# Side-chain changes in a nanobody against a Hyphomicrobiales leucyl aminopeptidase

A tyrosine on one of the target's strands was the most distinctive residue of this site, which also held a tryptophan, nonpolar side chains and accessible backbone. The target was leucyl aminopeptidase from Hyphomicrobiales, possibly a single domain of it. All structures and binding outcomes described here were computed, and none was measured.

Target sequence: MAESILPQRQTPKLIVVAAFDRDEEGSLQAVYGPAEQQSEERAIRTAKALAGKHAGAIAWSREANPSIGEYGEPKTLFIGGDVPDME

Starting nanobody (VHH) sequence: EVQLVESGGGLVQPGRSLTLSCAASGSTGLIIAMGWYRQAPGKQRELVAAIGVSGINYADSVKGRFTISRDNAKNSIYLQMNSLRPEDTALYYCARIDIYRDGWSYWGQGTQVTVSS

In silico complex, binder last:
Amino acid sequence: MAESILPQRQTPKLIVVAAFDRDEEGSLQAVYGPAEQQSEERAIRTAKALAGKHAGAIAWSREANPSIGEYGEPKTLFIGGDVPDME
Amino acid sequence: EVQLVESGGGLVQPGRSLTLSCAASGSTGLIIAMGWYRQAPGKQRELVAAIGVSGINYADSVKGRFTISRDNAKNSIYLQMNSLRPEDTALYYCARIDIYRDGWSYWGQGTQVTVSS
């Protein structure tokens, strides 16, 4: 156990980036991730870079406590290019 | 649209093993976690094990006995259940969280595991 979080103010975050390209039928497919990022700033930089190389990229953040299966509402940090419809 | 199909349940004696499988259909490029929950009669559904972008997690009651794994090529997760006990008897559900969704949004129909003499 590398760290112990006794102050409960520090809510764990799950920060992820994904990037997409179109397949032969024109449908968007993930070609990167979803992959965890160390910070929201890094996620935004990574997603921006991926959007320049792929059809699209998104970065998200959410509060999460995976050890007990709790995952909160995702917040979009960056959207660039063509990304899948989210509903 | 998204379907989760469990298999591998059954009736076994205490101390034996089972492997549960869950195959996910639809786009899987948006999955942040998949896992197993179980529900015994008269009890609340509880997390058993999960695997995702943030790693692997187990309930304390199954640590050392159960192992979750993932085969990305088959879009599947597995639960190896060793040293089964009568208290592991439950309906086991596969569940999935996509990156766009608040919490565990997709659930399978369940596969029954019964551990008895």

Numbering is sequential along each chain and follows no antibody scheme. In the starting model, binder residues I32, I97 and W104 gathered around that tyrosine, Y71. The binder's CDR3 loop also reached target W60, R62 and E73, while CDR1 met F20 and CDR2 lay against L14, P34, P66 and S67. Each variant was made from, and compared with, the current lead, meaning the best design up to that point.

## V53K

V53K, in CDR2, was predicted to destabilize the complex severely. The valine had rested against target L14 and P34, both nonpolar, whereas the variant could not be placed on the target with confidence. A long, charged side chain was probably hard to accommodate there, although no reliable contacts were available to show this.

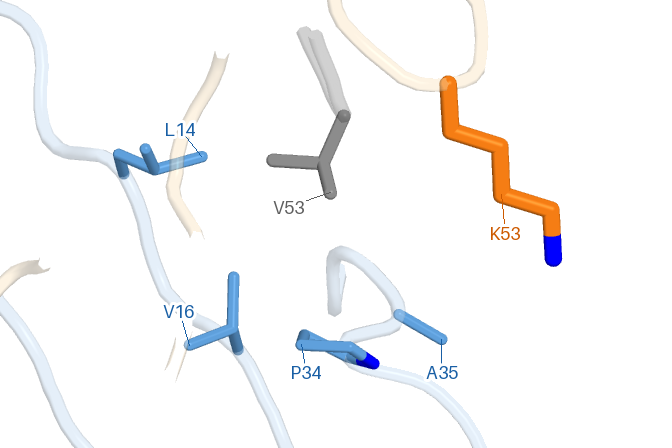
V53K overlaid on the earlier design's pose, with the old side chain in gray, the new one in orange and target L14, V16, P34 and A35 in blue. In every panel, a dashed line is a polar contact in that particular model; the discussion ignores those that don't recur across predictions.

## W104T

The CDR3 variant W104T was expected to be a weaker binder. Tryptophan had lain against target Y71 and hydrogen-bonded to the G69 backbone, while threonine made no lasting contact. Binder Y37 picked up a bond to G69, but binder I99 lost its contacts with target V16 and R62. The large ring may therefore have both covered Y71 and helped position the loop.

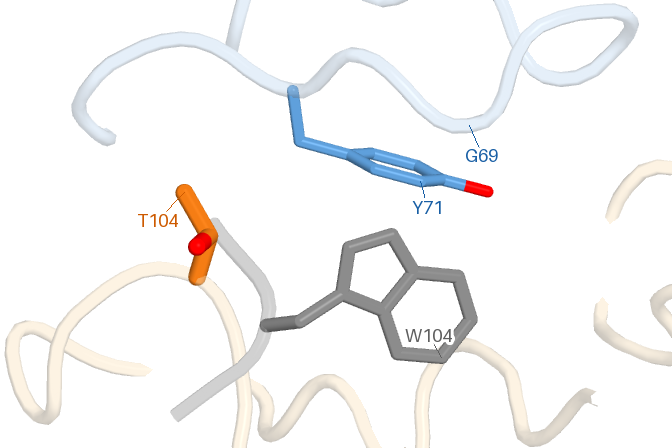
W104T beside target G69 and Y71.

## I31V

I31V, in CDR1, was predicted to be advantageous, and this variant became the current lead. Both side chains only grazed target P34, and the gains lay elsewhere: binder L30 reached target A30 and P34, and framework residue Y37 bonded to the target's G69 backbone. Removing a methyl group may have let the neighbouring residues settle closer.

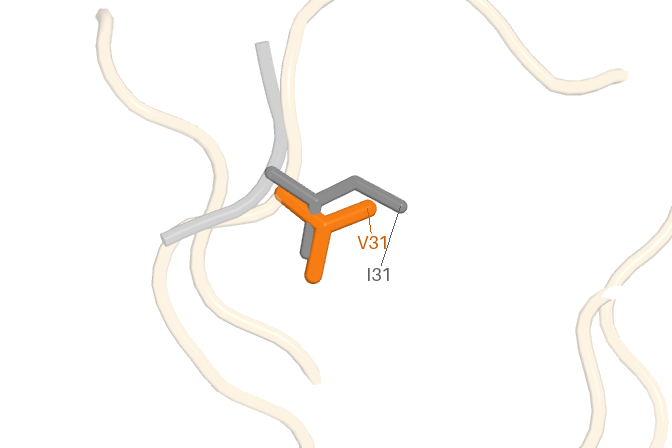
I31V, with no target residue near enough to be drawn.

## D102I

Introducing D102I into CDR3 was predicted to be highly damaging. Aspartate had touched target E73 despite their shared negative charge, and isoleucine kept that contact without the repulsion. The contacts thus did not explain the loss, though a branched, nonpolar residue may have suited the loop poorly.

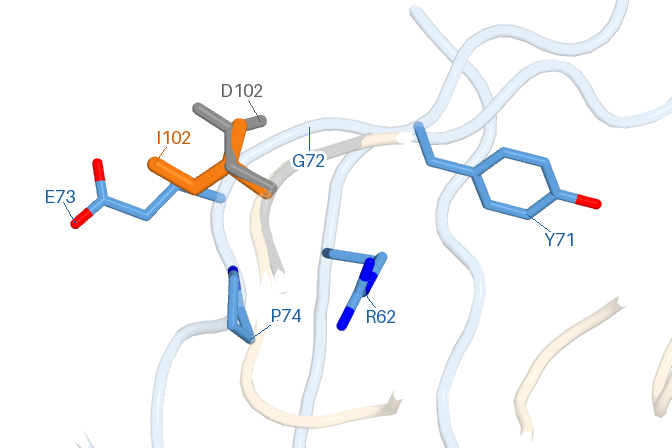
D102I with target R62, Y71, G72, E73 and P74.

## Y100F

A weaker binder was expected from Y100F, in CDR3. Tyrosine had contacted target W60 and M86, but phenylalanine retained only M86. Because the two differ by a hydroxyl group alone, that group perhaps helped orient the ring.

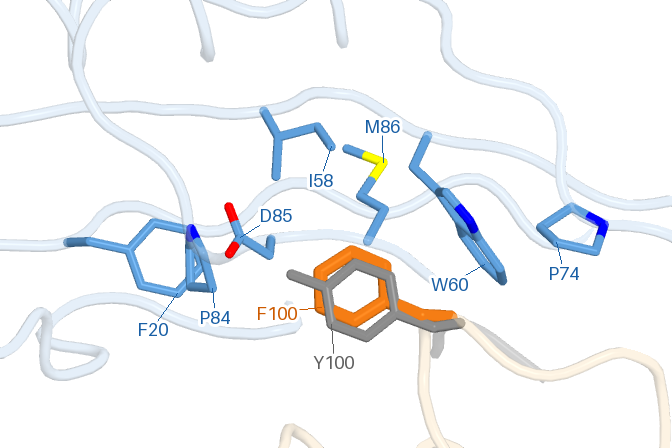
Y100F among target residues including I58, W60 and M86.

## R101L

R101L was predicted to be tolerated, with no clear benefit, and was not kept. This CDR3 residue bonded to target R62 through its own backbone, which leucine could do as well as arginine. Binder V53 meanwhile traded target L14 for E36. The positive charge appeared dispensable.

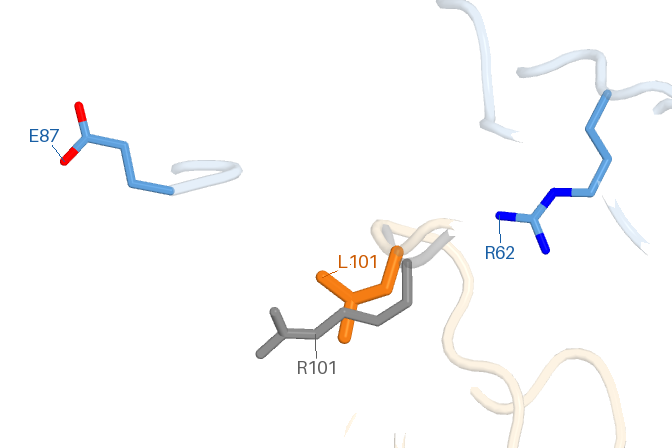
R101L near target R62 and E87.

## N57K

The CDR2 change N57K was predicted to destabilize the complex. Lysine lay against target P66 and S67 just as asparagine had, so the local contacts offered no explanation. Farther away, binder L30 lost target A30 and binder V53 moved from L14 to E36, suggesting a less favorable seating.

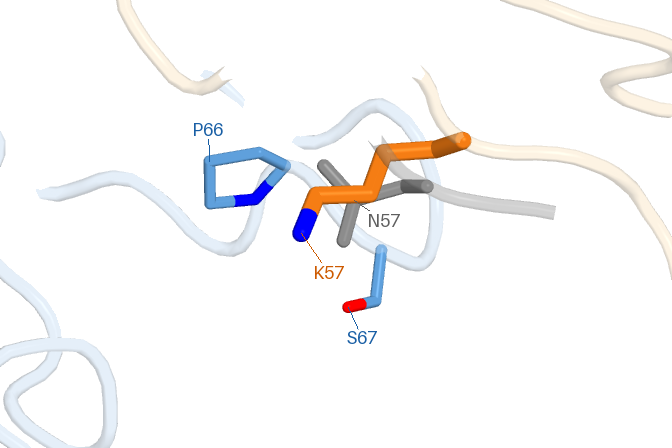
N57K alongside target P66 and S67.

## R101N

R101N was predicted to stabilize the complex and joined I31V in the current lead. The backbone bond to target R62 persisted, while binder L30 and V53 lost contact with target A30 and L14, respectively. These contacts did not account for the gain. Possibly a short, neutral, polar side chain suited the loop better than either arginine or leucine.

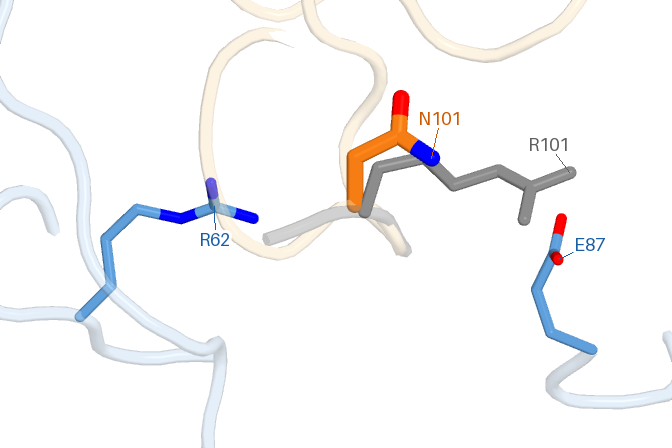
R101N near target R62 and E87.

## L30F

With L30F in CDR1, the nanobody was expected to be a weaker binder. Leucine had spanned target F20 and P34, whereas phenylalanine touched only F20. The rigid ring may have been less able to fit both surfaces at once.

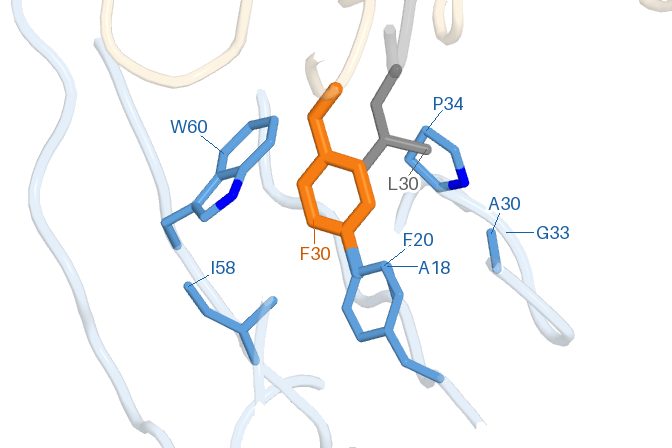
L30F with target residues including F20, A30, P34 and W60.

## G103I

G103I, in CDR3, was predicted to destabilize the complex greatly. Glycine had only brushed target Y71 and G72, and isoleucine found no consistent partner. The hydrogen bonds from binder Y37 and D102 to the target backbone at G69 and E73 disappeared, as did the contact of binder I32 with V16. Added bulk probably displaced the loop.

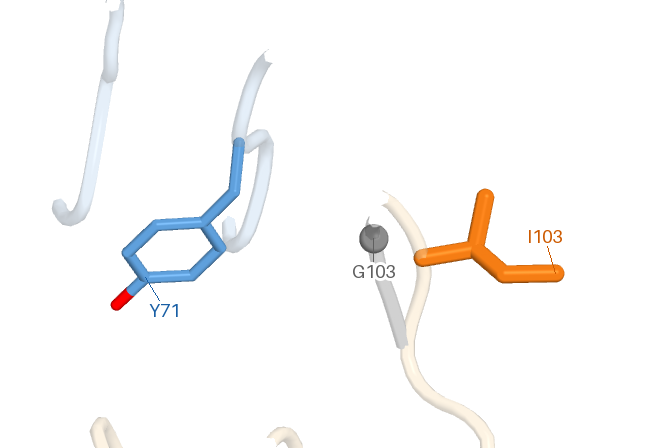
G103I next to target Y71.

## G103Y

G103Y was predicted to be severely damaging. Tyrosine formed no stable contact of its own, and binder D102 again lost its bond to the target's E73 backbone. Similar results from an aliphatic and an aromatic residue suggested that the loop depended on glycine's small size or backbone freedom.

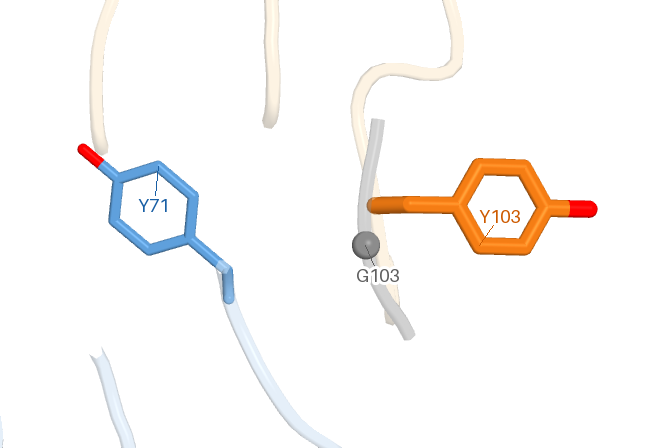
G103Y next to target Y71.

## D102Y

The D102Y variant was expected to be a weaker binder. In the current lead, aspartate hydrogen-bonded to the backbone of target E73. Tyrosine lay along G72 and E73 without that bond, and binder Y37 also lost its bond to target G69. Together with D102I, this implied that a short polar residue was worth keeping even beside a like charge.

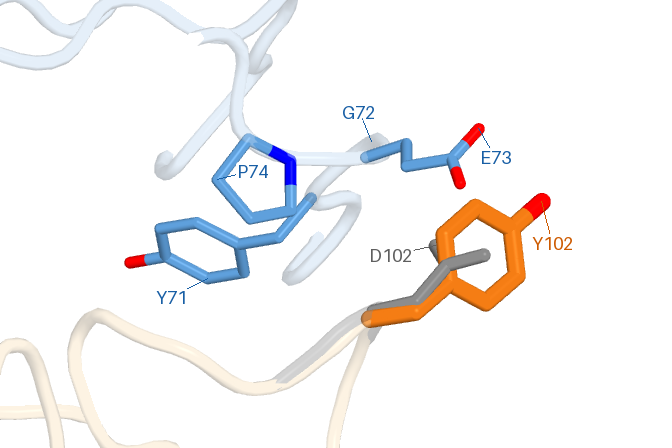
D102Y with target Y71, G72, E73 and P74.

## V53L

V53L was predicted to be damaging. Valine by now rested on target E36, whereas leucine reached V16 and P34, and binder I32 lost its own contact with V16. The longer side chain may simply have competed with a neighbour for the same nonpolar surface.

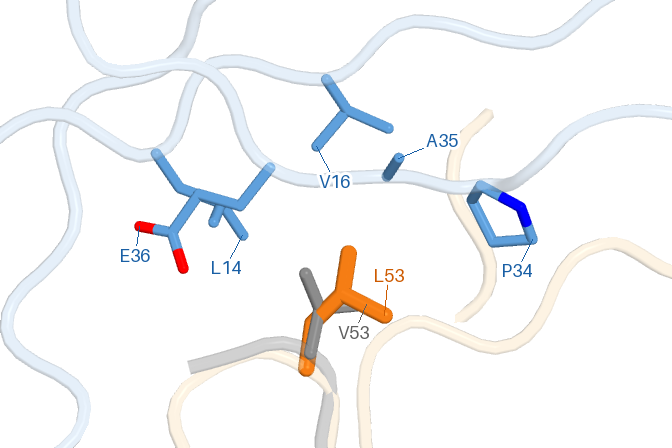
V53L among target L14, V16, P34, A35 and E36.

## A33H

The CDR1 change A33H was predicted to destabilize the complex sharply. Alanine had made only glancing contact with target Y71, and no dependable binding arrangement emerged for histidine. A lack of room for the larger, polar ring was a plausible cause.

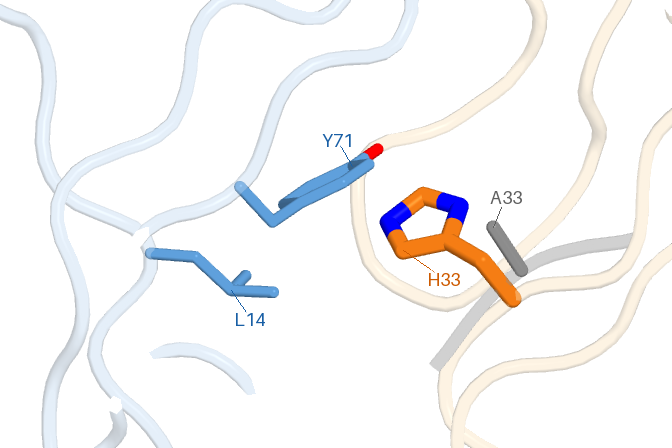
A33H with target L14 and Y71.

## N101D

N101D was expected to yield a weaker binder. The backbone bond to target R62 survived, but binder I32 lost target L14 and V16. Aspartate closely matches asparagine in size, so the penalty probably arose from the added charge or the missing amide. No salt bridge to R62 appeared in compensation.

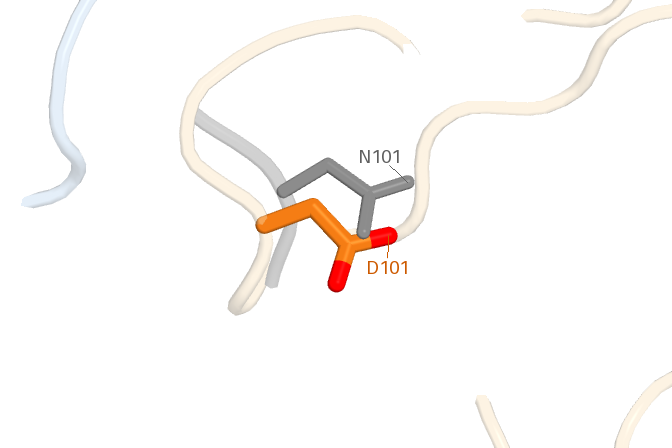
N101D, with no target residue within drawing range.

## V53Y

V53Y was predicted to be strongly damaging. Tyrosine gave up valine's contact with target E36, leaned on P34 and hydrogen-bonded to its backbone. Those contacts alone did not explain so large a loss. Lysine, leucine and tyrosine are all larger than valine, however, which pointed to a size limit at this position.

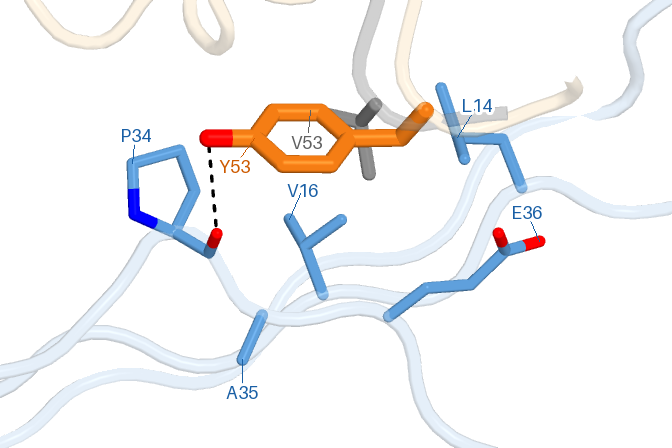
V53Y among target L14, V16, P34, A35 and E36.

## I99Q

The CDR3 change I99Q was predicted to leave stability essentially unchanged and was not carried forward. Glutamine preserved the contact with target W60 and the backbone bond to R62, but not the contact with V16. Binder I32 lost target L14 and V16, while binder L30 gained W60, perhaps offsetting the losses.

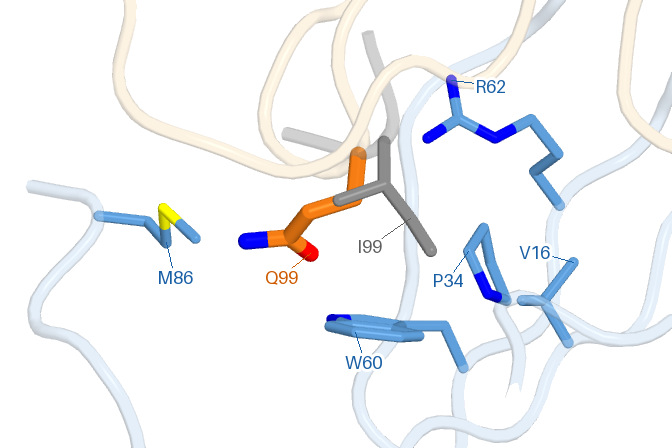
I99Q with target V16, P34, W60, R62 and M86.

## Y100W

Y100W was predicted to be tolerated without advantage, so the current lead stood. Tyrosine touched only target M86 at this stage, and tryptophan added W60. The extra aromatic contact apparently brought no net gain.

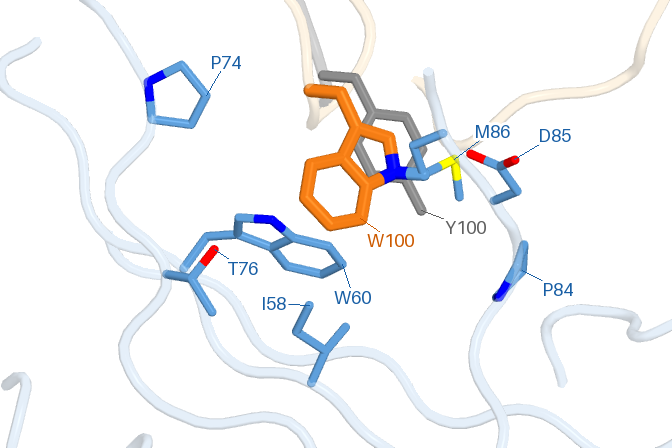
Y100W among target residues including I58, W60, P74 and M86.

## The final design

The best design overall was I31V/R101N. It was expected to be a much stronger binder than the starting nanobody, and its interface was modelled with confidence.

Final sequence: EVQLVESGGGLVQPGRSLTLSCAASGSTGLVIAMGWYRQAPGKQRELVAAIGVSGINYADSVKGRFTISRDNAKNSIYLQMNSLRPEDTALYYCARIDIYNDGWSYWGQGTQVTVSS

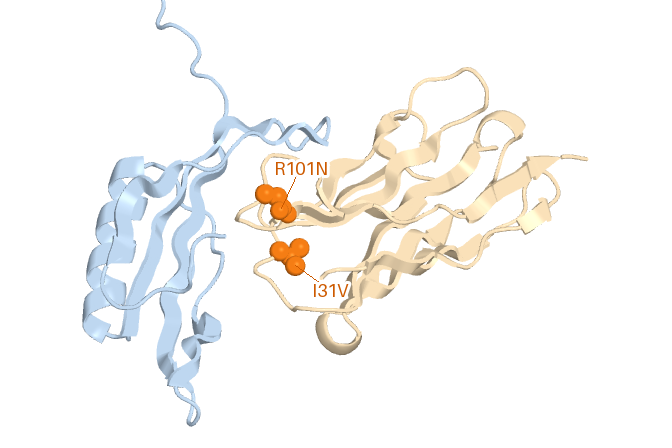
The whole final complex, with the target in pale blue, the binder in pale orange and the I31V/R101N side chains as orange spheres.

## What the target wants from a binder

The predictions favored nonpolar cover for target Y71, supplied by binder I32, I97 and W104, with I32 extending to L14 and V16. Around this core, binder L30 bridged target F20 and P34, I99 met V16 and W60, Y100 met M86, L47 met I68, and S54 and N57 lay against P66. Every hydrogen bond involved backbone: binder Y37 and W104 bonded to that of target G69, D102 to that of E73, and binder residues 99 and 101 used their own to hold target R62.

In the binder, the modelled preferences were leucine at 30, valine at 31, aspartate at 102, tryptophan at 104 and neutral asparagine at 57 and 101. Position 99 accepted isoleucine or glutamine, and position 100 did better with tyrosine or tryptophan than the phenylalanine result suggested for a ring with no polar group.

Above all, the predictions argued against enlarging binder A33, V53 or G103, and against replacing D102 with a hydrophobic residue to relieve its apparent charge conflict. Both retained changes shortened a side chain without giving it a new contact, suggesting that this target rewarded well-seated loops more than added bulk.